A Minibinder Against a DUF393 Domain-Containing Protein

We start with a 93-residue minibinder whose first three helices lie against a DUF393 domain-containing protein from the Terrabacteria group. Every structure and binding effect here comes from computation, not experiment.

Here is the target: MGAAGTRGAATEWMQREPFEAFLHARTRPGGRDDQAGTVLLWRSRDGLTQHAAVTLGGGWALHKAAQTWWTPRVVLPTPRLIRVSRSVGWWLSRRQLR

And here is the starting binder: MFYSFRDMVDAALDARERGYTQRQLRRAYIRSFRETARIYKFARRNMGRREFRRFARRFRGFVREQWGDYDRYRDPDDYSPDDDVLLRLINND

Predicted complex (target, then binder):
């Protein structure tokens, strides 16, 4: 199953609508980086979500660094994940999973 | 992206319920990063030559950007041929 990462290659519109509905229903603002269950969200100025990650506790987080099929989901230290996820015009916010 | 995000949410909820140790999380990092070697080998076997060259250039950049952090966390006594694959990839011009 070397192509497992491509299973998430839904259409761009599917990503936006179901993802935003999930955030509204299953998260609330806030959350700590060192607890499990914080969603880290990067959004551009037009409000579109550009990247997301989740924290696993203890200073560790999980993300898929790019949407391409060959990019695996990777666990790494939360500060490192934040550093590699930066981009011009993206703002990081936090939501906690209910 | 949404399907992949739902899997990550499940992992985060599981982590909240169970509470993983630092050692468990560090080992998950090592395993997840080594998976990129398996993906590279899969791509080499299954892509056309032109597509693979384009993939490999972008993939090398991805690995090179993150290798320094990963190298600090891996155990030098925990050998894997996957690490050698990645190291050769980032040292290739």

Binder helix 1 lies across the target's Phe19, Phe22, Val54 and Leu97. Helix 2 runs from target Trp60 past Val75 to Trp69, and helix 3 reaches target Trp70 and Arg80.

Our first candidate makes M1N, S4D and E35R. Binder Met1 rests on target Gln15 and Gln67, Ser4 grazes target Lys64 and Arg73, and Glu35 grazes target Pro72. Honestly, this mutant looks like an improvement in the prediction. The new side chains make only glancing contacts, but binder Phe2 and Phe5 now reach target Trp13. That packing may help, as may an acidic Asp4 near positive charges, though we cannot separate the effects. We carry all three forward.

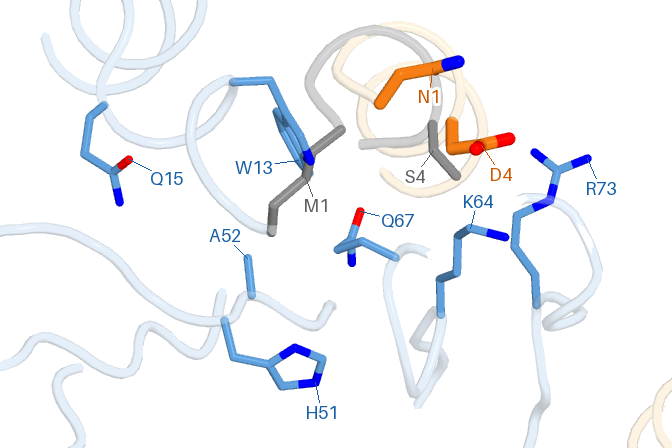
M1N and S4D near target Trp13, Lys64, Gln67 and Arg73, with old side chains gray, new ones orange and target residues blue. Throughout, dashed lines are the polar contacts of just the one model drawn; the description keeps to bonds found in a majority of the models.

Next comes D7E, where binder Asp7 forms a salt bridge with target Arg73. Bearing this substitution, the binder is predicted to bind about as strongly as the best design so far. Glutamate keeps the bridge, so either acid seems to serve. Asp7 stays.

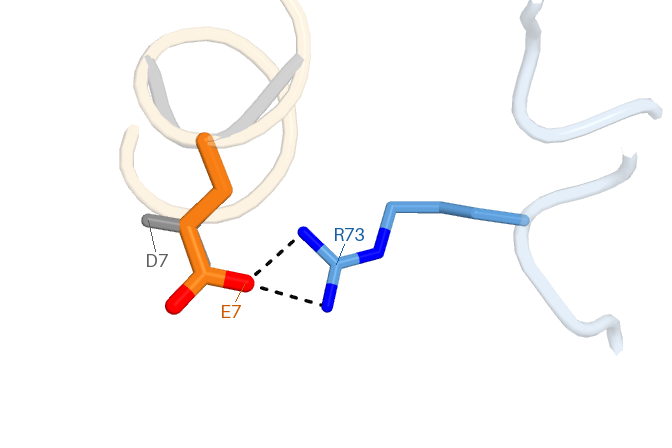
D7E beside target Arg73.

Now take N1I, D7T and A15V. Binder Asn1 brushes target Trp13 and Gln67, Asp7 pairs with target Arg73, and Ala15 sits against target Leu56. If these are made, the model says binding will be worse. Ile1 finds target His51 and Ala52, and Val15 still meets Leu56, but neutral Thr7 cannot form the salt bridge. That loss may contribute, so too may binder Phe2 leaving target Phe22. We keep none of them.

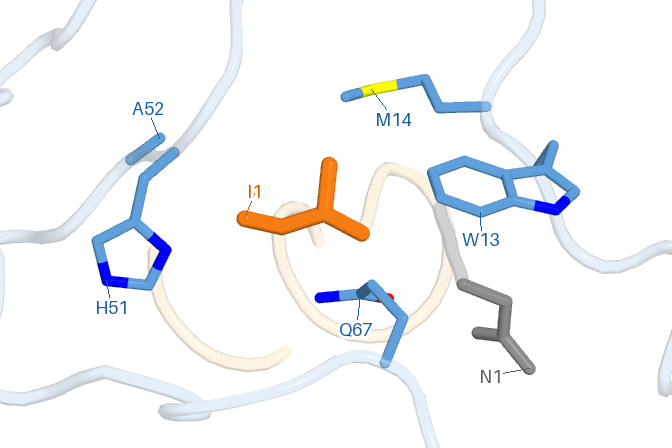
N1I among target Trp13, His51, Ala52 and Gln67.

We turn to A12V, R16I, R58E and F59M. Binder Ala12 touches target Val54, Arg16 hydrogen-bonds to the backbone of target Leu97 and Arg98, and Arg58 and Phe59 lie against target Trp70. Together, the substitutions are expected to lower affinity sharply. Val12 and Ile16 add nonpolar contacts, but isoleucine cannot supply those hydrogen bonds, and Glu58 hardly reaches Trp70. Extra packing apparently fails to repay the losses, and we drop the set.

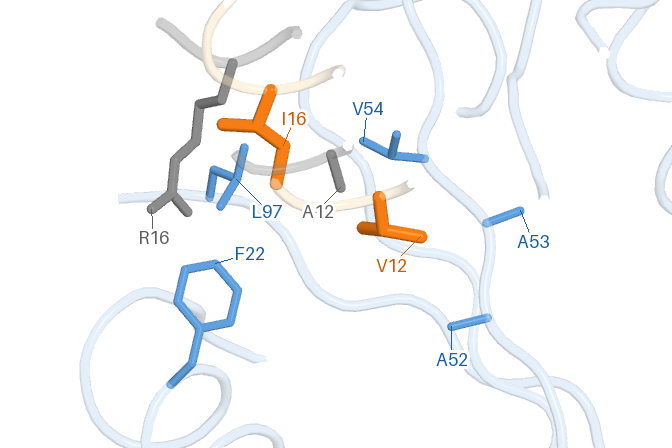
A12V and R16I near target Ala52, Val54 and Leu97, with the old binder laid onto the new pose.

Consider A15L, Q22E and F42I. Binder Ala15 contacts target Leu56, Gln22 hydrogen-bonds to target Trp60 and the Gly58 backbone, and Phe42 currently has no stable partner. This mutant looks like a big step backward in the prediction, and we discard it. Leu15 still touches Leu56, while Glu22 and Ile42 hold nothing steadily. Glutamate lacks glutamine's hydrogen-bond donor, which plausibly explains part of the loss.

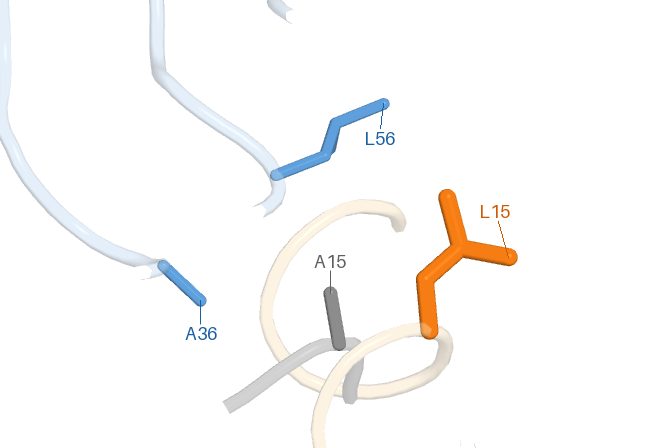
A15L beside target Ala36 and Leu56.

Then we have R26N, A28F, Y29W and D69I. Binder Arg26 leans on target Trp60, Ala28 on target Val75, and Tyr29 on target Trp60 and Val74 through Leu76. Binder Asp69 pairs with target Arg80. Bearing these substitutions, the binder is predicted to bind far less strongly. Phe28 keeps Val75, but Asn26 and Trp29 both lose Trp60, and Ile69 gives up the salt bridge. The larger rings may fit poorly here. We move on without them.

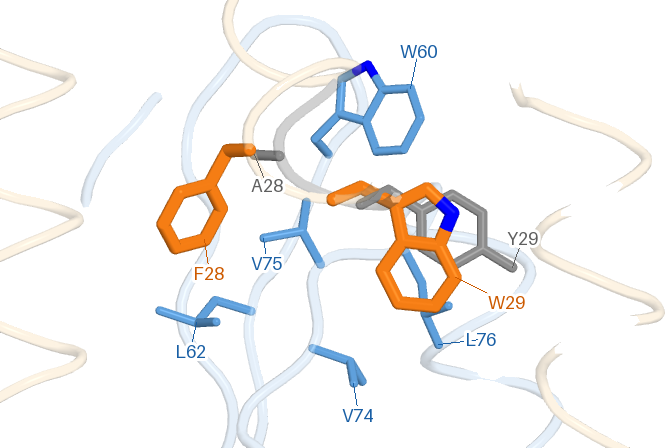
Y29W and A28F near target Trp60, Val74, Val75 and Leu76.

Next are V9G, A12I, R16E and Q22H. Binder Val9 nestles against target Phe22 and Leu97, Ala12 meets target Val54, and Arg16 and Gln22 hydrogen-bond to the target's backbone. If these are made, predicted binding is far worse, so we reject them. No reliable pose emerges, leaving no contacts to read. Glycine could weaken the helix, and glutamate cannot donate arginine's hydrogen bonds, but those are guesses.

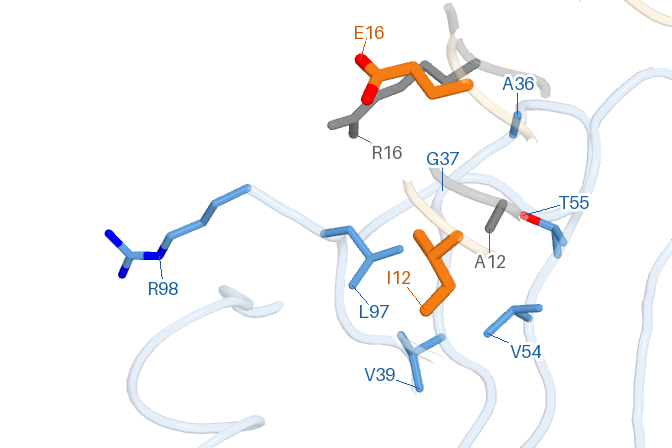
A12I and R16E near target Ala36, Val54, Leu97 and Arg98, with the variant laid onto the earlier design's pose.

D93N changes the binder's terminal residue, which has no lasting contact with the target. It is expected to leave affinity essentially intact. Asn93 also stays clear, so this charge probably matters little. We keep Asp93.

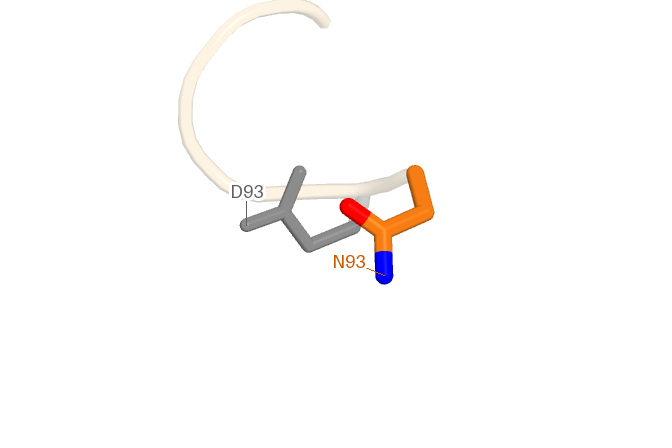
D93N, with no target residue near enough to draw.

Now we make A28L, A43G, P76Y and L86A. Binder Ala28 touches target Val75, Ala43 skims target Trp69, and Pro76 and Leu86 have no steady target partners. This mutant looks like a predicted improvement. Leu28 keeps Val75, and the other three remain marginal or out of contact. Elsewhere, binder Tyr29 trades target Val74 and Val75 for Pro77, Ile39 gains target Pro72, and Glu65 gains target Val84. The benefit may be indirect, and no single substitution earns the credit. This becomes the best design so far.

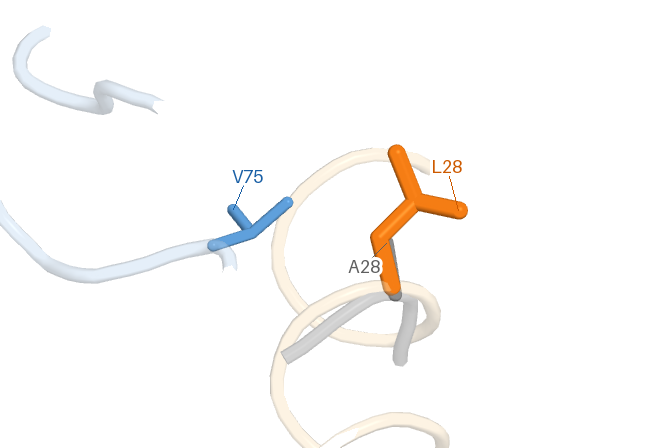
A28L beside target Val75.

Y20L alters a binder loop residue with no firm target contact. Bearing it, the binder is modelled to bind with roughly unchanged strength. Leu20 finds no partner either, which likely explains the indifference. Tyr20 stays.

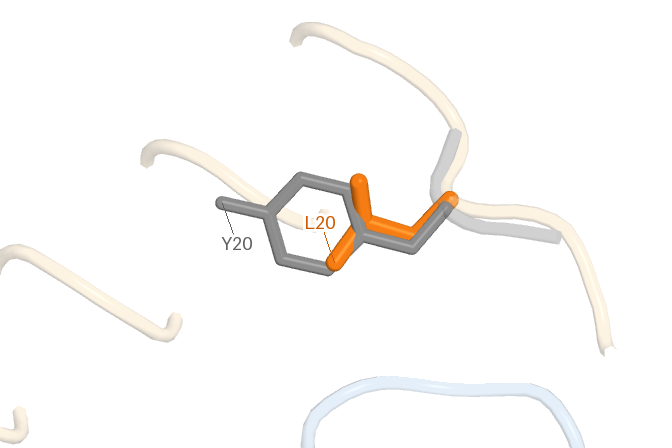
Y20L, with no target residue close enough to show.

We revisit D7E on the updated binder, where Asp7 still pairs with target Arg73. If it is made, the binder should bind about equally well, according to the prediction. The bridge survives again, suggesting that the added length matters little. We retain aspartate.

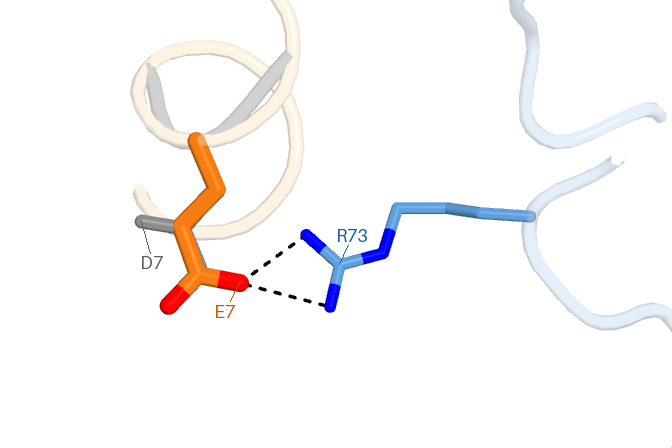
D7E next to target Arg73.

Take R26Y, L28N and E65W. Binder Arg26 now just brushes target Trp60, Leu28 contacts target Val75, and Glu65 touches target Met1 and Val84, with a backbone hydrogen bond to target Arg80. These substitutions are expected to lower affinity, and we leave them behind. Tyr26 meets Trp60, Asn28 keeps Val75, and Trp65 hydrogen-bonds to the Val84 backbone. However, binder Tyr73 loses target Trp60 and Gln66 loses target Leu76, so helix 3 may sit less well.

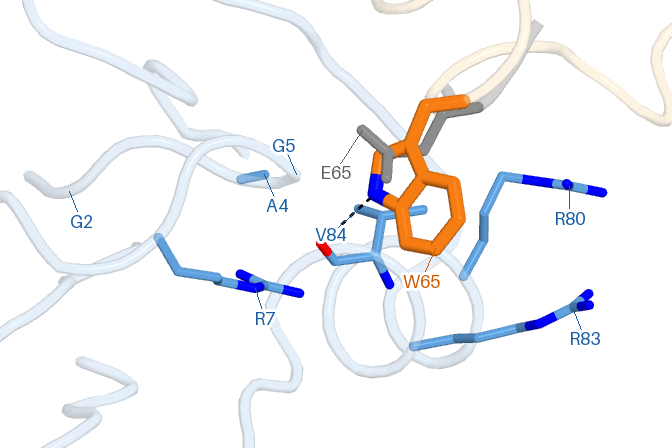
E65W near target Arg80, Arg83 and Val84.

Next we try N1W, F5I, F59L and D69E. Binder Asn1 hydrogen-bonds through its backbone to target Gln67, and Phe5 fits among target Trp13, Phe19, Phe22, Val39 and Ala52. Binder Phe59 meets target Trp70, and Asp69 pairs with target Arg80. Honestly, the mutant looks like a step backward in the model. Trp1 adds contacts and Leu59 keeps Trp70, but Ile5 retains only Phe19 and Glu69 loses the bridge. An underfilled hydrophobic pocket is one likely cost. Nothing carries forward.

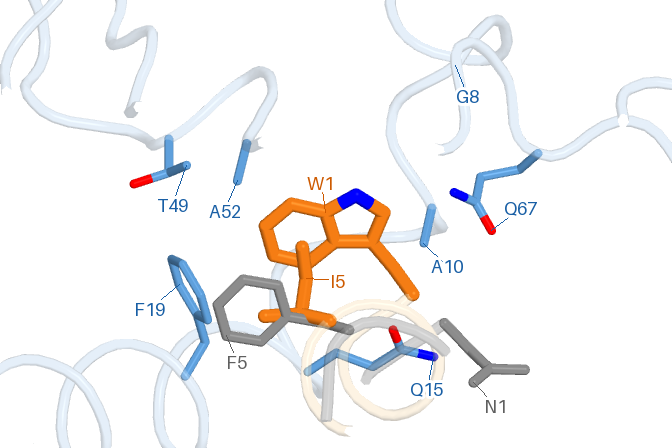
F5I and N1W near target Gln15, Phe19, Ala52 and Gln67.

Now come D7R, M8Q, Y29H and F59E. Binder Asp7 pairs with target Arg73, and Met8 lies on target Leu62, His63 and Arg73. Binder Tyr29 covers target Trp60, Leu76 and Pro77, while Phe59 meets target Trp70. Bearing these, the binder is predicted to bind much less strongly. Gln8 and His29 gain hydrogen bonds, but Arg7 puts a positive charge beside Arg73, and Glu59 sets an acid against Trp70. Repulsion and poorer nonpolar packing probably outweigh the gains, and we discard the set.

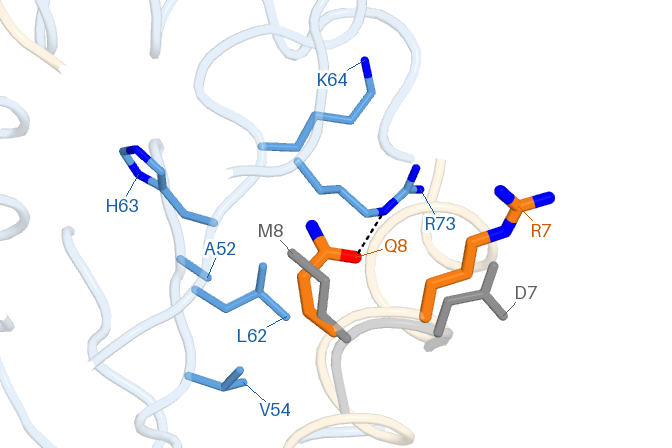
M8Q and D7R near target Val54, Leu62, His63 and Arg73.

W67F changes a binder helix 3 residue that rests on target Val74. If it is made, the model says the binder will bind better. Phe67 reaches both Val74 and target Leu76, while binder Tyr29 packs against target Val75 and Ser32 hydrogen-bonds to its backbone. The smaller ring seems to let helices 2 and 3 settle onto this strand. Here the credit belongs to one substitution, and we keep it.

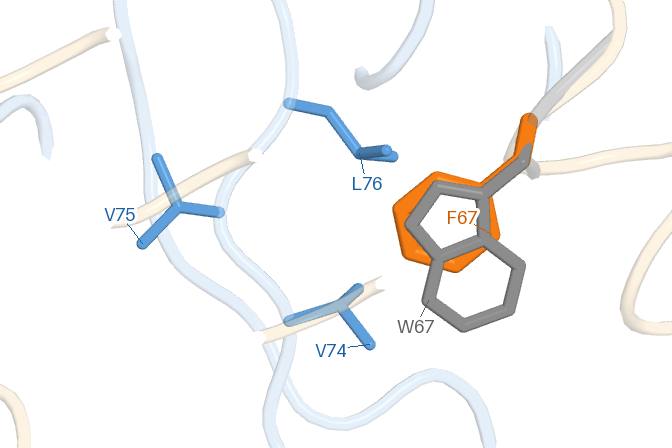
W67F beside target Val74, Val75 and Leu76.

We move to R6K, L28N, E51D and R58M. Binder Arg6 touches target Phe22 near the like-charged target Arg26, Leu28 meets target Val75, Glu51 has no steady partner, and Arg58 lies on target Trp70. The set is expected to leave affinity about the same, and we do not adopt it. Lys6 loses both the packing and the repulsion, which may cancel. Asn28 and Met58 keep their partners, so leucine at 28 looks dispensable.

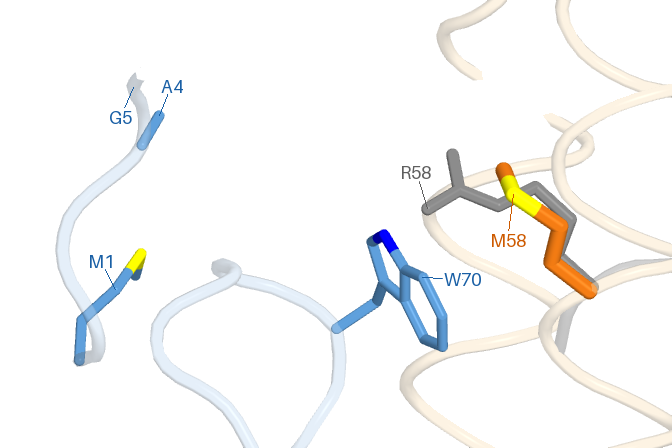
R58M near target Ala4, Gly5 and Trp70.

Consider S32F, I39L and Y73M. Binder Ser32 touches target Val74 and hydrogen-bonds to the Val75 backbone. Binder Ile39 contacts target Trp69, Trp70 and Pro72, and Tyr73 contacts target Trp60 and Pro77. This mutant looks like a predicted setback, so we pass on it. Met73 keeps its partners, but Phe32 trades the hydrogen bond for packing, and Leu39 loses Trp70. Either loss could contribute.

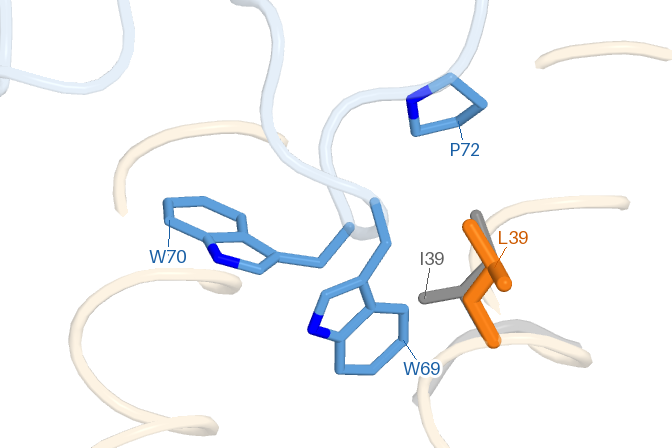
I39L near target Trp69, Trp70 and Pro72.

Then there are L13N, F59P and F67I. Binder Leu13 lies on target Leu97, Phe59 on target Trp70, and Phe67 on target Val74 and Leu76. Bearing these substitutions, the binder is predicted to bind far more weakly. The pose shifts: Asn13 scarcely reaches Leu97, Pro59 moves to target Ala66, and Ile67 loses contact. Proline may also distort helix 3. We keep none of them.

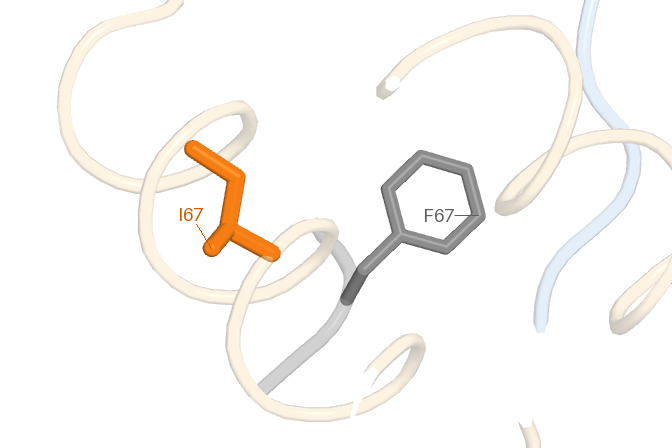
F67I, with the old binder laid onto the new pose and no target residue near enough to draw.

So the overall best design carries M1N, S4D, A28L, E35R, A43G, W67F, P76Y and L86A. Its modelled interface is confident, and it is predicted to bind far better than the start.

Here is its sequence: NFYDFRDMVDAALDARERGYTQRQLRRLYIRSFRRTARIYKFGRRNMGRREFRRFARRFRGFVREQFGDYDRYRDYDDYSPDDDVALRLINND

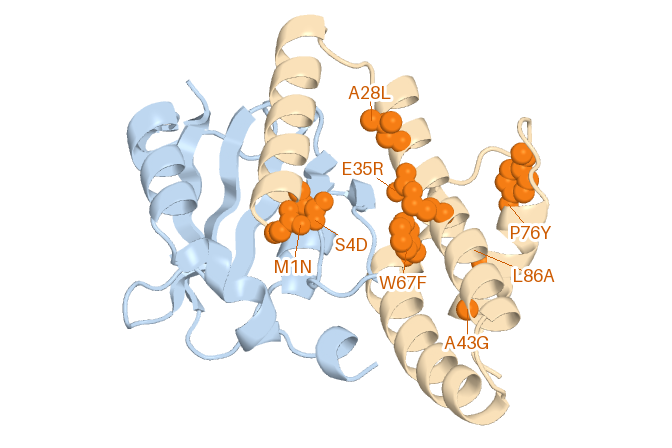
The whole final complex, with the target pale blue, the binder pale orange and side chains that differ from the start as orange spheres.

What does this target want? The predictions favor nonpolar packing along binder helix 1, with phenylalanines at 2 and 5 against the target's aromatic patch, supported by Met8, Val9 and Leu13. They favor Tyr29 and Tyr73 near target Trp60, and Ile39 and Phe59 against target Trp70. The clearest single lesson is phenylalanine over tryptophan at binder position 67, against target Val74 and Leu76.

Among polar positions, they favor either acid at binder position 7 for target Arg73, Asp69 for target Arg80, and the donors Arg16, Gln22 and Ser32 for the target's backbone. They lean against removing those donors, placing positive charge at 7, enlarging Ala12 or Ala15, or putting an acid or proline at 59. Those cautions come from grouped substitutions, so each remains an inference.